# Designing a nanobody against a DUF2846 protein

The target is a bacterial DUF2846 domain-containing protein.

Target sequence: MAVPPIPAGEARLWFYRDGGPYEIQASPYLRLNGRVTGIAEPDGAFYRDVAPRHYVVTVDSYLDSYVYQFASIDLAAGKEAYVKVLSMRRDKASGETGFARDIFYTRIIPADTARAEAAPRRFYGGS

Starting nanobody, numbered sequentially along the chain: EVQLVESGGGLVQAGGSLRLSCVASGIGSRLLHMAWYRQPPGNERDWVATIERRGTKYADSVKGRFTVSRDNAKNTLYLQMNSLEPEDTATYYCWDMKKNIWGQGTLVTVSS

Computed backbone of the complex, before any changes:
């Protein structure tokens, strides 16, 4: 997949997600320092060219979860990083009503692993 | 609805100390995934510290001088700022990362 070079003075942040059990129910918002940067489409990947700085990466999740809801990274000019959007299935607790819900979270994945995992995903845009 | 209100800012001489407070109120408010950011005059908001499950992470520029703590009984997050420098001058904000809610900010001015 051919993408333009990273613009001078900027960094590149990739986001990708497998086709996991929540692909028919949600494409949650991804945020950088609280601002929407995109949506996490099932089995998809995209990137954003951003200023070099510290980013707290969050994904909107239906359920409150204290584990893996966000990742953080210091990005330097000319560098790139990879954010994987993951989910955790949660079956309903005994006595709980309504539908079982997935919990979304993010992790920074090492570049070699992330490139291999993201390669088969559907690319749906760059900044 | 959760609301965050920062307080404790003011004018302080270099080398001094201040303690900022961030009081959370409203249904469902908890101090679980919180951060402190600051916005120097004419600049973008910069990360200061993140409260995580296992502890707190700090920006390199504030490590050893700033300490985050919380008082769950008062639903309040604190930022203790010691050995203040003119470069610490900024409006300080707390952020509920899960709910994506920011406070209105409190101004800290450090004079030389």
């Amino acid at each position: 997949m051919a993408v333009p070079p990273i613009p001078a003075g900027e960094a590149r942040l990739w986001f990708y997600r497998d086709g996991g059990p929540y692909e028919i129910q949600a494409s949650p918002y991804l945020r950088l320092n609280g601002r929407v940067t995109g949506i996490a489409e099932p089995d998809g990947a995209f990137y954003r060219d951003v200023a070099p700085r510290h980013y707290v990466v969050t994904v909107d999740s239906y359920l409150d979860s204290y584990v893996y809801q966000f990742a953080s990274i210091d990005l330097a000019a000319g560098k790139e990083a990879y954010v994987k959007v993951l989910s955790m299935r949660r079956d309903k607790a005994s006595g709980e009503t309504g539908f079982a819900r997935d919990i979304f979270y993010t992790r920074i994945i090492p570049a070699d692993t992330a490139r291999a995992e993201a390669a088969p995903r559907r690319f749906y845009g760059g900044s | 609805e959760v609301q965050l209100v920062e307080s404790g800012g003011g004018l302080v001489q270099a080398g001094g100390s201040l303690r900022l407070s961030c009081v959370a109120s409203g249904i469902g408010s908890r101090l679980l995934h919180m951060a402190w950011y600051r916005q120097p005059p004419g600049n973008e908001r910069d990360w200061v510290a993140t409260i995580e499950r296992r502890g707190t992470k700090y920006a390199d520029s504030v490590k050893g001088r700033f300490t985050v703590s919380r008082d769950n009984a008062k639903n309040t997050l604190y930022l203790q700022m010691n050995s203040l420098e003119p470069e610490d001058t900024a409006t300080y904000y707390c952020w509920d990362m899960k709910k994506n809610i920011w406070g209105q900010g409190t101004l800290v001015t450090v004079s030389s």

Nothing here was measured; every structure and every effect on binding is a computed prediction.

## CDR2, CDR3 and the target's loops

The first candidate put T50V/K98Y into the binder, and predicted affinity fell. In CDR2, valine lay against the target's F70 just as threonine had. In CDR3, the lysine had grazed the target's D64 and S65, while tyrosine grazed S65 and Y68. Such similar contacts did not explain the loss, and the starting design remained the incumbent, the best design so far.

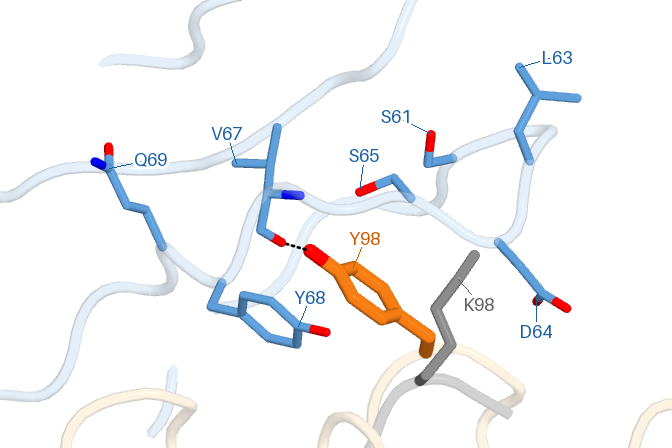
Close-up of K98Y near target residues D64, S65 and Y68, with the old side chain gray, the new one orange and the target blue. Each close-up shows one of several predicted models, with close polar atoms joined by dashes; the text follows the consensus of the predictions, so the two can differ.

Following E52T/K98G, the target was predicted to be bound better than by the incumbent. Threonine in CDR2 kept the contact with the target's F70, glycine only brushed Y68, and the binder's R45 lost a backbone hydrogen bond to the target's R53. A small neutral residue may suit F70's ring better than a charged glutamate, though either change could have supplied the gain. Both were carried forward.

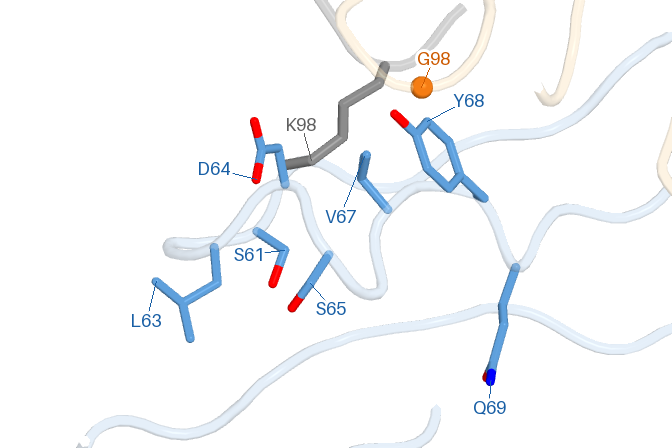
K98G beside target residues D64, S65 and Y68.

From what the model said, T52L/W95F likely diminished binding severely. The binder's T52 had rested on the target's F70, and W95, in CDR3, on N33, G34 and V56. With the changes, no reliable bound arrangement emerged. Phenylalanine may be too small to replace tryptophan's double ring, but the leucine could also have contributed.

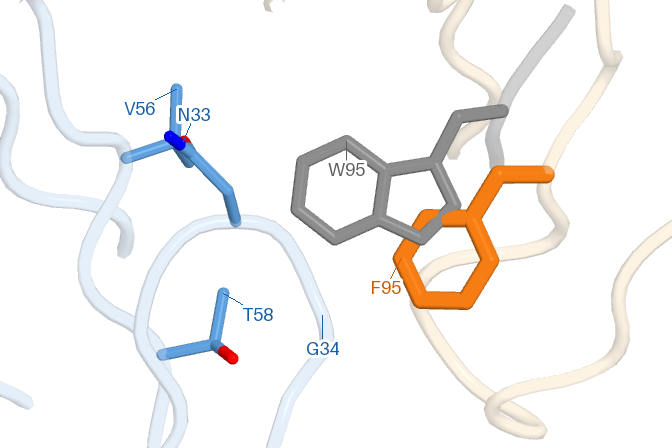
W95F with target residues N33, G34, V56 and T58.

With G98Y/K99Q in CDR3, computed affinity dropped. Tyrosine reached much more of the target than glycine had, lying against Y66 and Y68 and hydrogen bonding to the Y66 backbone. Next door, however, neutral glutamine lost the lysine's salt bridge to the target's D64 and found no lasting partner. That loss may have outweighed the added packing, although the changes were not separated.

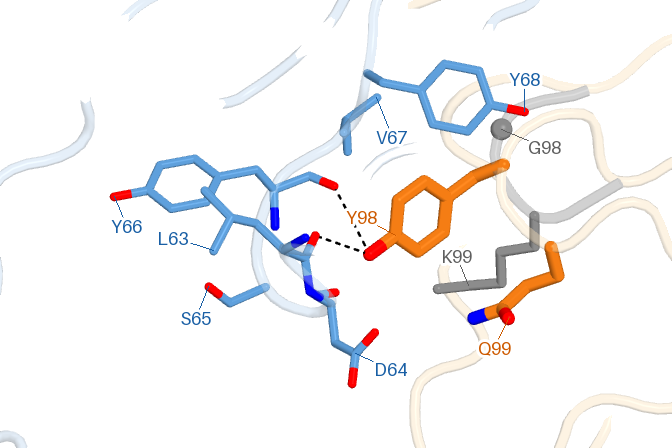
G98Y/K99Q alongside target residues D64, Y66 and Y68.

## Around the target's V56 and F70

After L32I/M97I, modelled binding was stronger than the incumbent's. In CDR1, isoleucine settled against the target's Y66, where leucine had made no stable contact. In CDR3, I97 kept methionine's contact with the target's F70 and added V56, plausibly a snugger fit between these nonpolar side chains. The binder's N100 also shifted its packing from the target's R31 to G34. The pair was kept, making this the new incumbent.

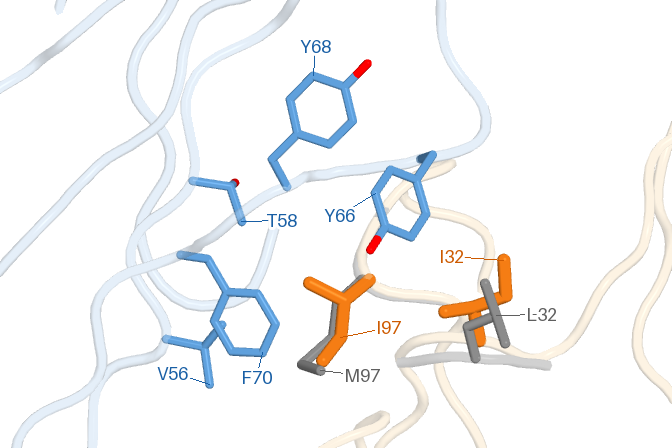
L32I/M97I with target residues V56, Y66 and F70.

The model indicated that W95S likely weakened binding by a large margin. Serine held none of tryptophan's contacts with the target's N33, G34 and V56. Its neighbors suffered too: the binder's Y37 and N100 lost their hydrogen bonds to the target's N33 and G34 backbone, respectively, and I97 came off V56. New contacts from the binder's R45, W47 and N100 did not compensate. This single change suggested that the large ring both covers the target and supports the interface around it.

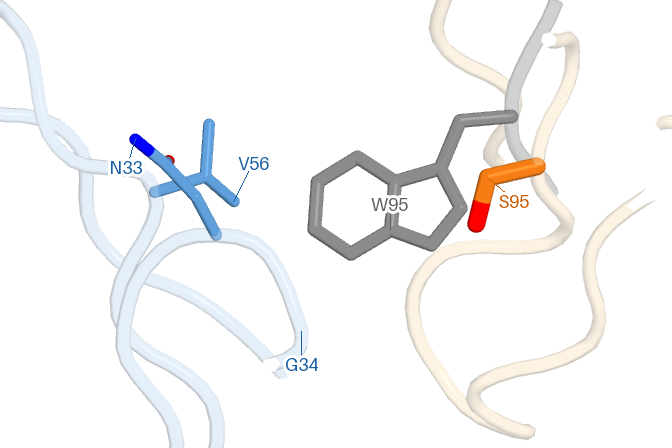
W95S facing target residues N33, G34 and V56.

When G98R went into the binder, predicted affinity held about steady. Glycine had only skimmed the target's S65, whereas arginine leaned on Y68. Elsewhere, the binder's E44 lost its salt bridge to the target's R53, and N100 stopped packing on G34. Gains and losses may have cancelled, and glycine stayed.

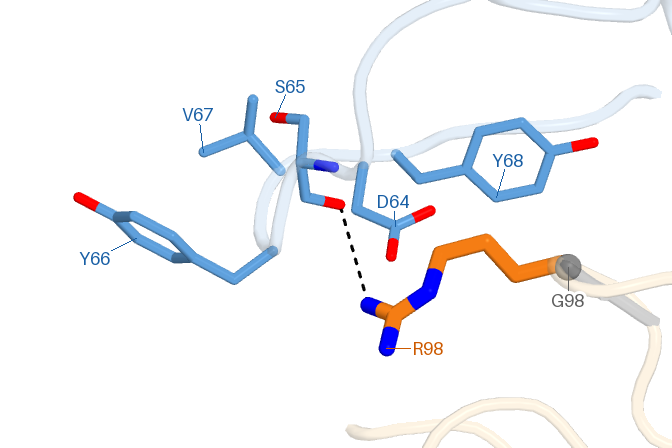
G98R near target residues S65, Y66 and Y68.

Following T52W/W95L, the target was expected to be bound far worse than by the incumbent. The model could not place this candidate with confidence, so there were no new contacts to compare. Leucine is nonpolar but lacks the broad, flat face that W95 had laid over the target's N33, G34 and V56. A bulky tryptophan at binder position 52 might also have crowded the target's F70.

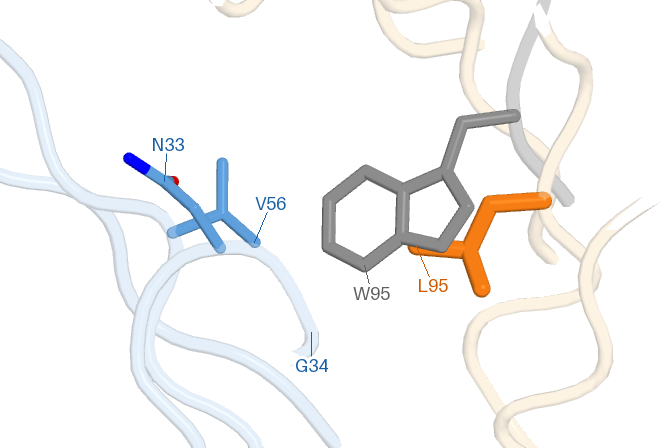
W95L with target residues N33, G34 and V56.

By the model's account, T52S likely had little effect on binding. Serine touched the target's F70 as threonine had, suggesting that threonine's extra methyl group added little here. The incumbent kept T52.

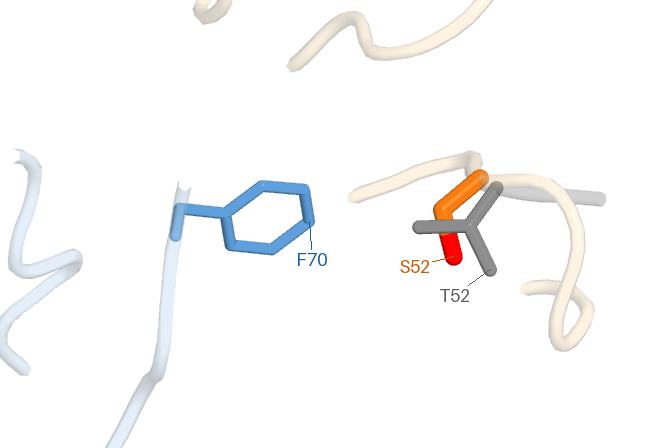
T52S next to the target's F70.

Putting I97L into the binder sent computed affinity sharply down. Leucine still met the target's V56 and F70, but the binder's N100 lost both its packing and its hydrogen bond at G34, moving against R31 instead. Leucine branches one carbon farther from the backbone than isoleucine, and it is less pliable than the original methionine. Its shape may therefore have displaced the neighboring part of CDR3, even though its own partners were unchanged.

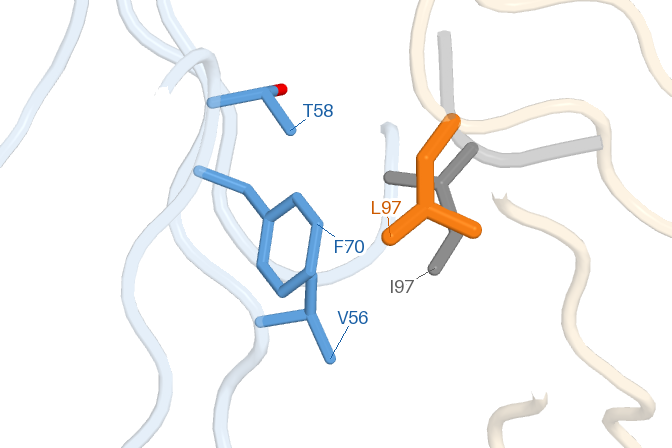
I97L among target residues V56, T58 and F70.

With I32M/W95I, predicted binding was far poorer than the incumbent's. The binder's I32 had touched the target's Y66, and W95 had covered N33, G34 and V56, but the candidate yielded no trustworthy complex. Methionine's role could not be isolated. Still, every replacement of W95 had now come with a large predicted loss, pointing to the missing tryptophan as the likely cause.

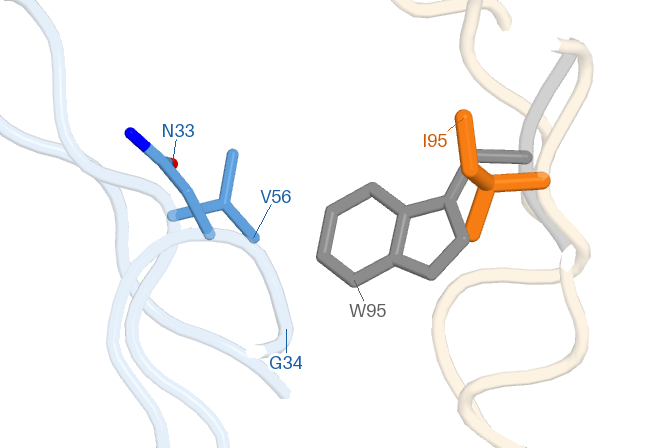
W95I opposite target residues N33, G34 and V56.

## The CDRs along the rim of the site

According to the model, H33N/R53I likely left binding about the same. In CDR1, histidine had packed against the target's F70, and asparagine touched both F70 and Y68. Binder position 53, in CDR2, made no persistent contact as either arginine or isoleucine. The pair was not adopted, and the result could not distinguish neutral changes from opposing ones.

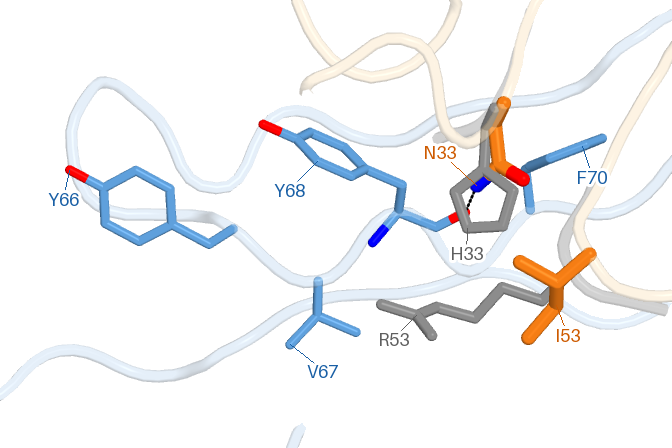
H33N/R53I with target residues Y66, V67, Y68 and F70.

Once I32D/N100D was introduced, modelled affinity fell steeply. Aspartate at binder position 32 gave up isoleucine's contact with the target's Y66. In CDR3, D100 formed a salt bridge with the target's R31 but lost asparagine's packing and hydrogen bond at G34. Unlike asparagine, a charged aspartate side chain cannot donate a hydrogen bond, which may explain the switch. The new charge pair did not rescue the candidate, though either change could have done the damage.

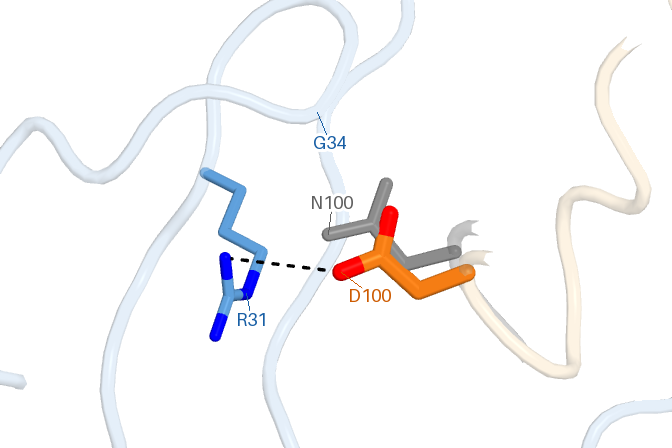
N100D near target residues R31 and G34.

Following I32L/G98L, the target was predicted to be bound about as well as by the incumbent, which stayed in place. Restoring leucine in CDR1 removed the contact with the target's Y66, while L98 packed against Y68 where glycine had only grazed S65. The binder's I97 also slipped off the target's V56. One nonpolar contact may have made up for the others.

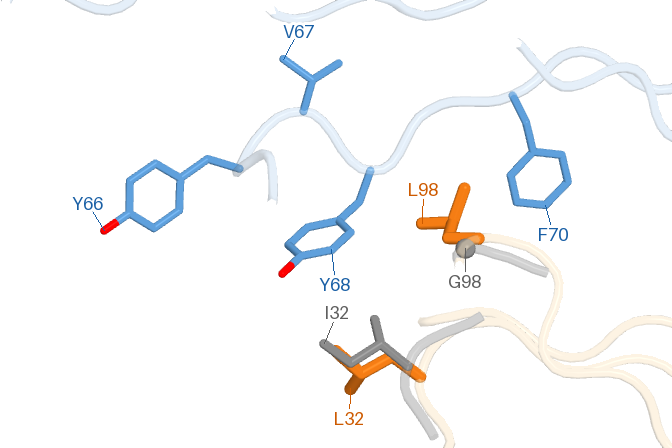
I32L/G98L beside target residues Y66, Y68 and F70.

The model suggested that I32F likely made no real difference to binding. Phenylalanine rested on the target's Y66 just as isoleucine had. This position apparently had room for a ring but gained nothing from it, and I32 remained.

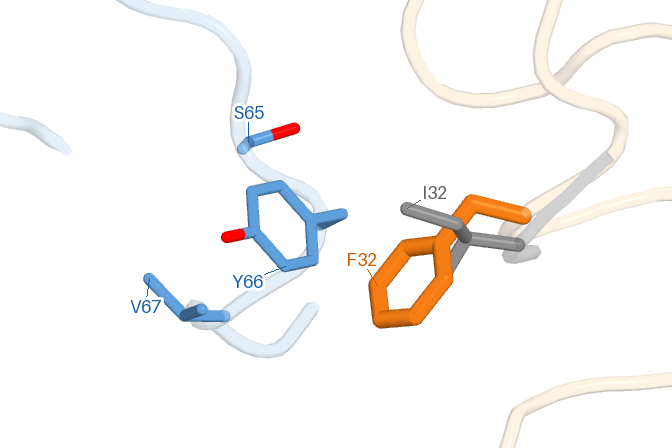
I32F with target residues S65, Y66 and V67.

When K57L was placed in CDR2, predicted affinity declined. Lysine had made only a glancing contact with the target's S72, and leucine made no steady one. The binder's T52 also lost its hold on the target's F70, so the change may have acted indirectly by shifting CDR2.

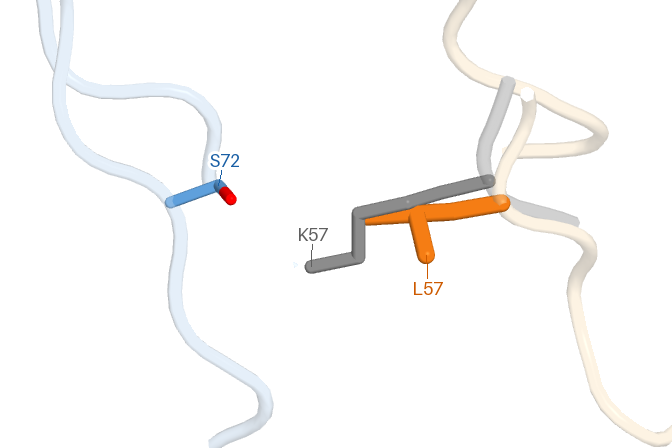
K57L near the target's S72.

After T52S/G98K, computed binding roughly matched the incumbent's. Serine again preserved the contact with the target's F70, and lysine hydrogen bonded to the backbone of S65, which glycine had merely brushed. A bond made by a long, flexible side chain may gain little once the cost of leaving water is paid. Neither change was kept.

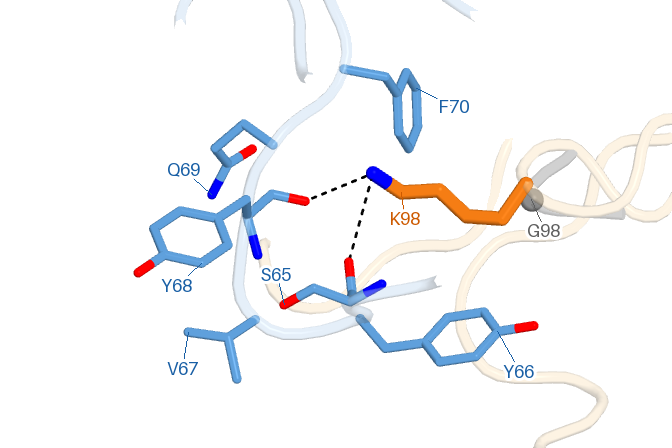
G98K alongside target residues S65, Y66 and Y68.

From what the model said, H33N on its own likely enhanced binding. The binder's asparagine retained histidine's packing on the target's F70 and added hydrogen bonds: its backbone bonded to Y66, and its side chain to the backbone of V67 and Y68. A compact amide seems well suited to the backbone groups of this loop. The change was kept. Since it had brought no net gain alongside R53I, that substitution had probably offset it, for reasons the contacts did not reveal.

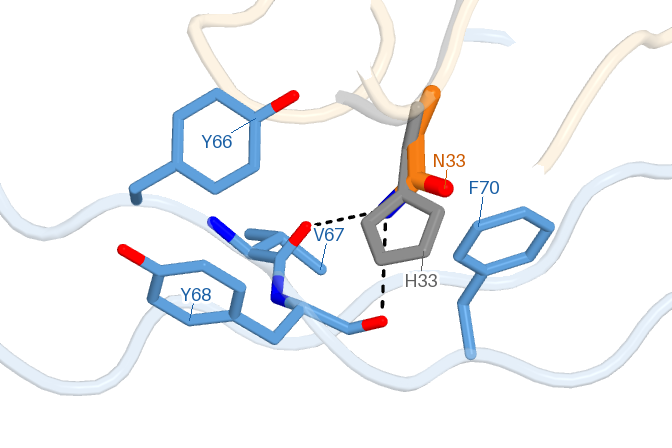
H33N with target residues Y66, V67, Y68 and F70.

## The whole interface

The best design carried L32I/H33N/E52T/M97I/K98G. It was predicted to bind far better than the starting nanobody, with a confidently modelled interface.

Final sequence: EVQLVESGGGLVQAGGSLRLSCVASGIGSRLINMAWYRQPPGNERDWVATITRRGTKYADSVKGRFTVSRDNAKNTLYLQMNSLEPEDTATYYCWDIGKNIWGQGTLVTVSS

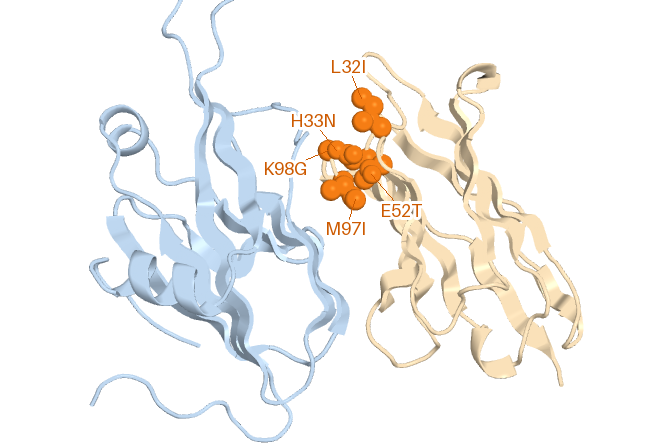
The final complex, with the target pale blue, the binder pale orange and side chains that differ from the start shown as orange spheres.

The predictions favor a binder built around W95, whose large ring covered the target's N33, G34 and V56. Beside it, they favor isoleucine at 97 to span the target's V56 and F70, and asparagine at 100 to hydrogen bond to the G34 backbone. In CDR1, they favor an asparagine at 33 that engages the backbone of the target's V67 and Y68. A small threonine or serine at binder position 52 suited F70.

The framework contributed as well, although its contact residues were never varied. The binder's Y37 hydrogen bonded to the target's N33, W47 lay against H54, and E44 and D46 formed salt bridges with R53.

Binder positions 32 and 98 looked more forgiving. Phenylalanine could stand in for I32, which was not among the main contacts in the final model. Several side chains were tolerated at 98 without improving on glycine, which ended up in a backbone hydrogen bond with the target's V67, while the binder's K99 rested on Y66.

The predictions argue most strongly against shrinking W95 or putting leucine at 97, and also against K57L. Bulky residues at 52, aspartate at 32 or 100, valine at 50, tyrosine at 98 and glutamine at 99 deserve caution, though each appeared only in combination with another change. Against this target, the predictions favor adding contacts while leaving the packing around W95 intact.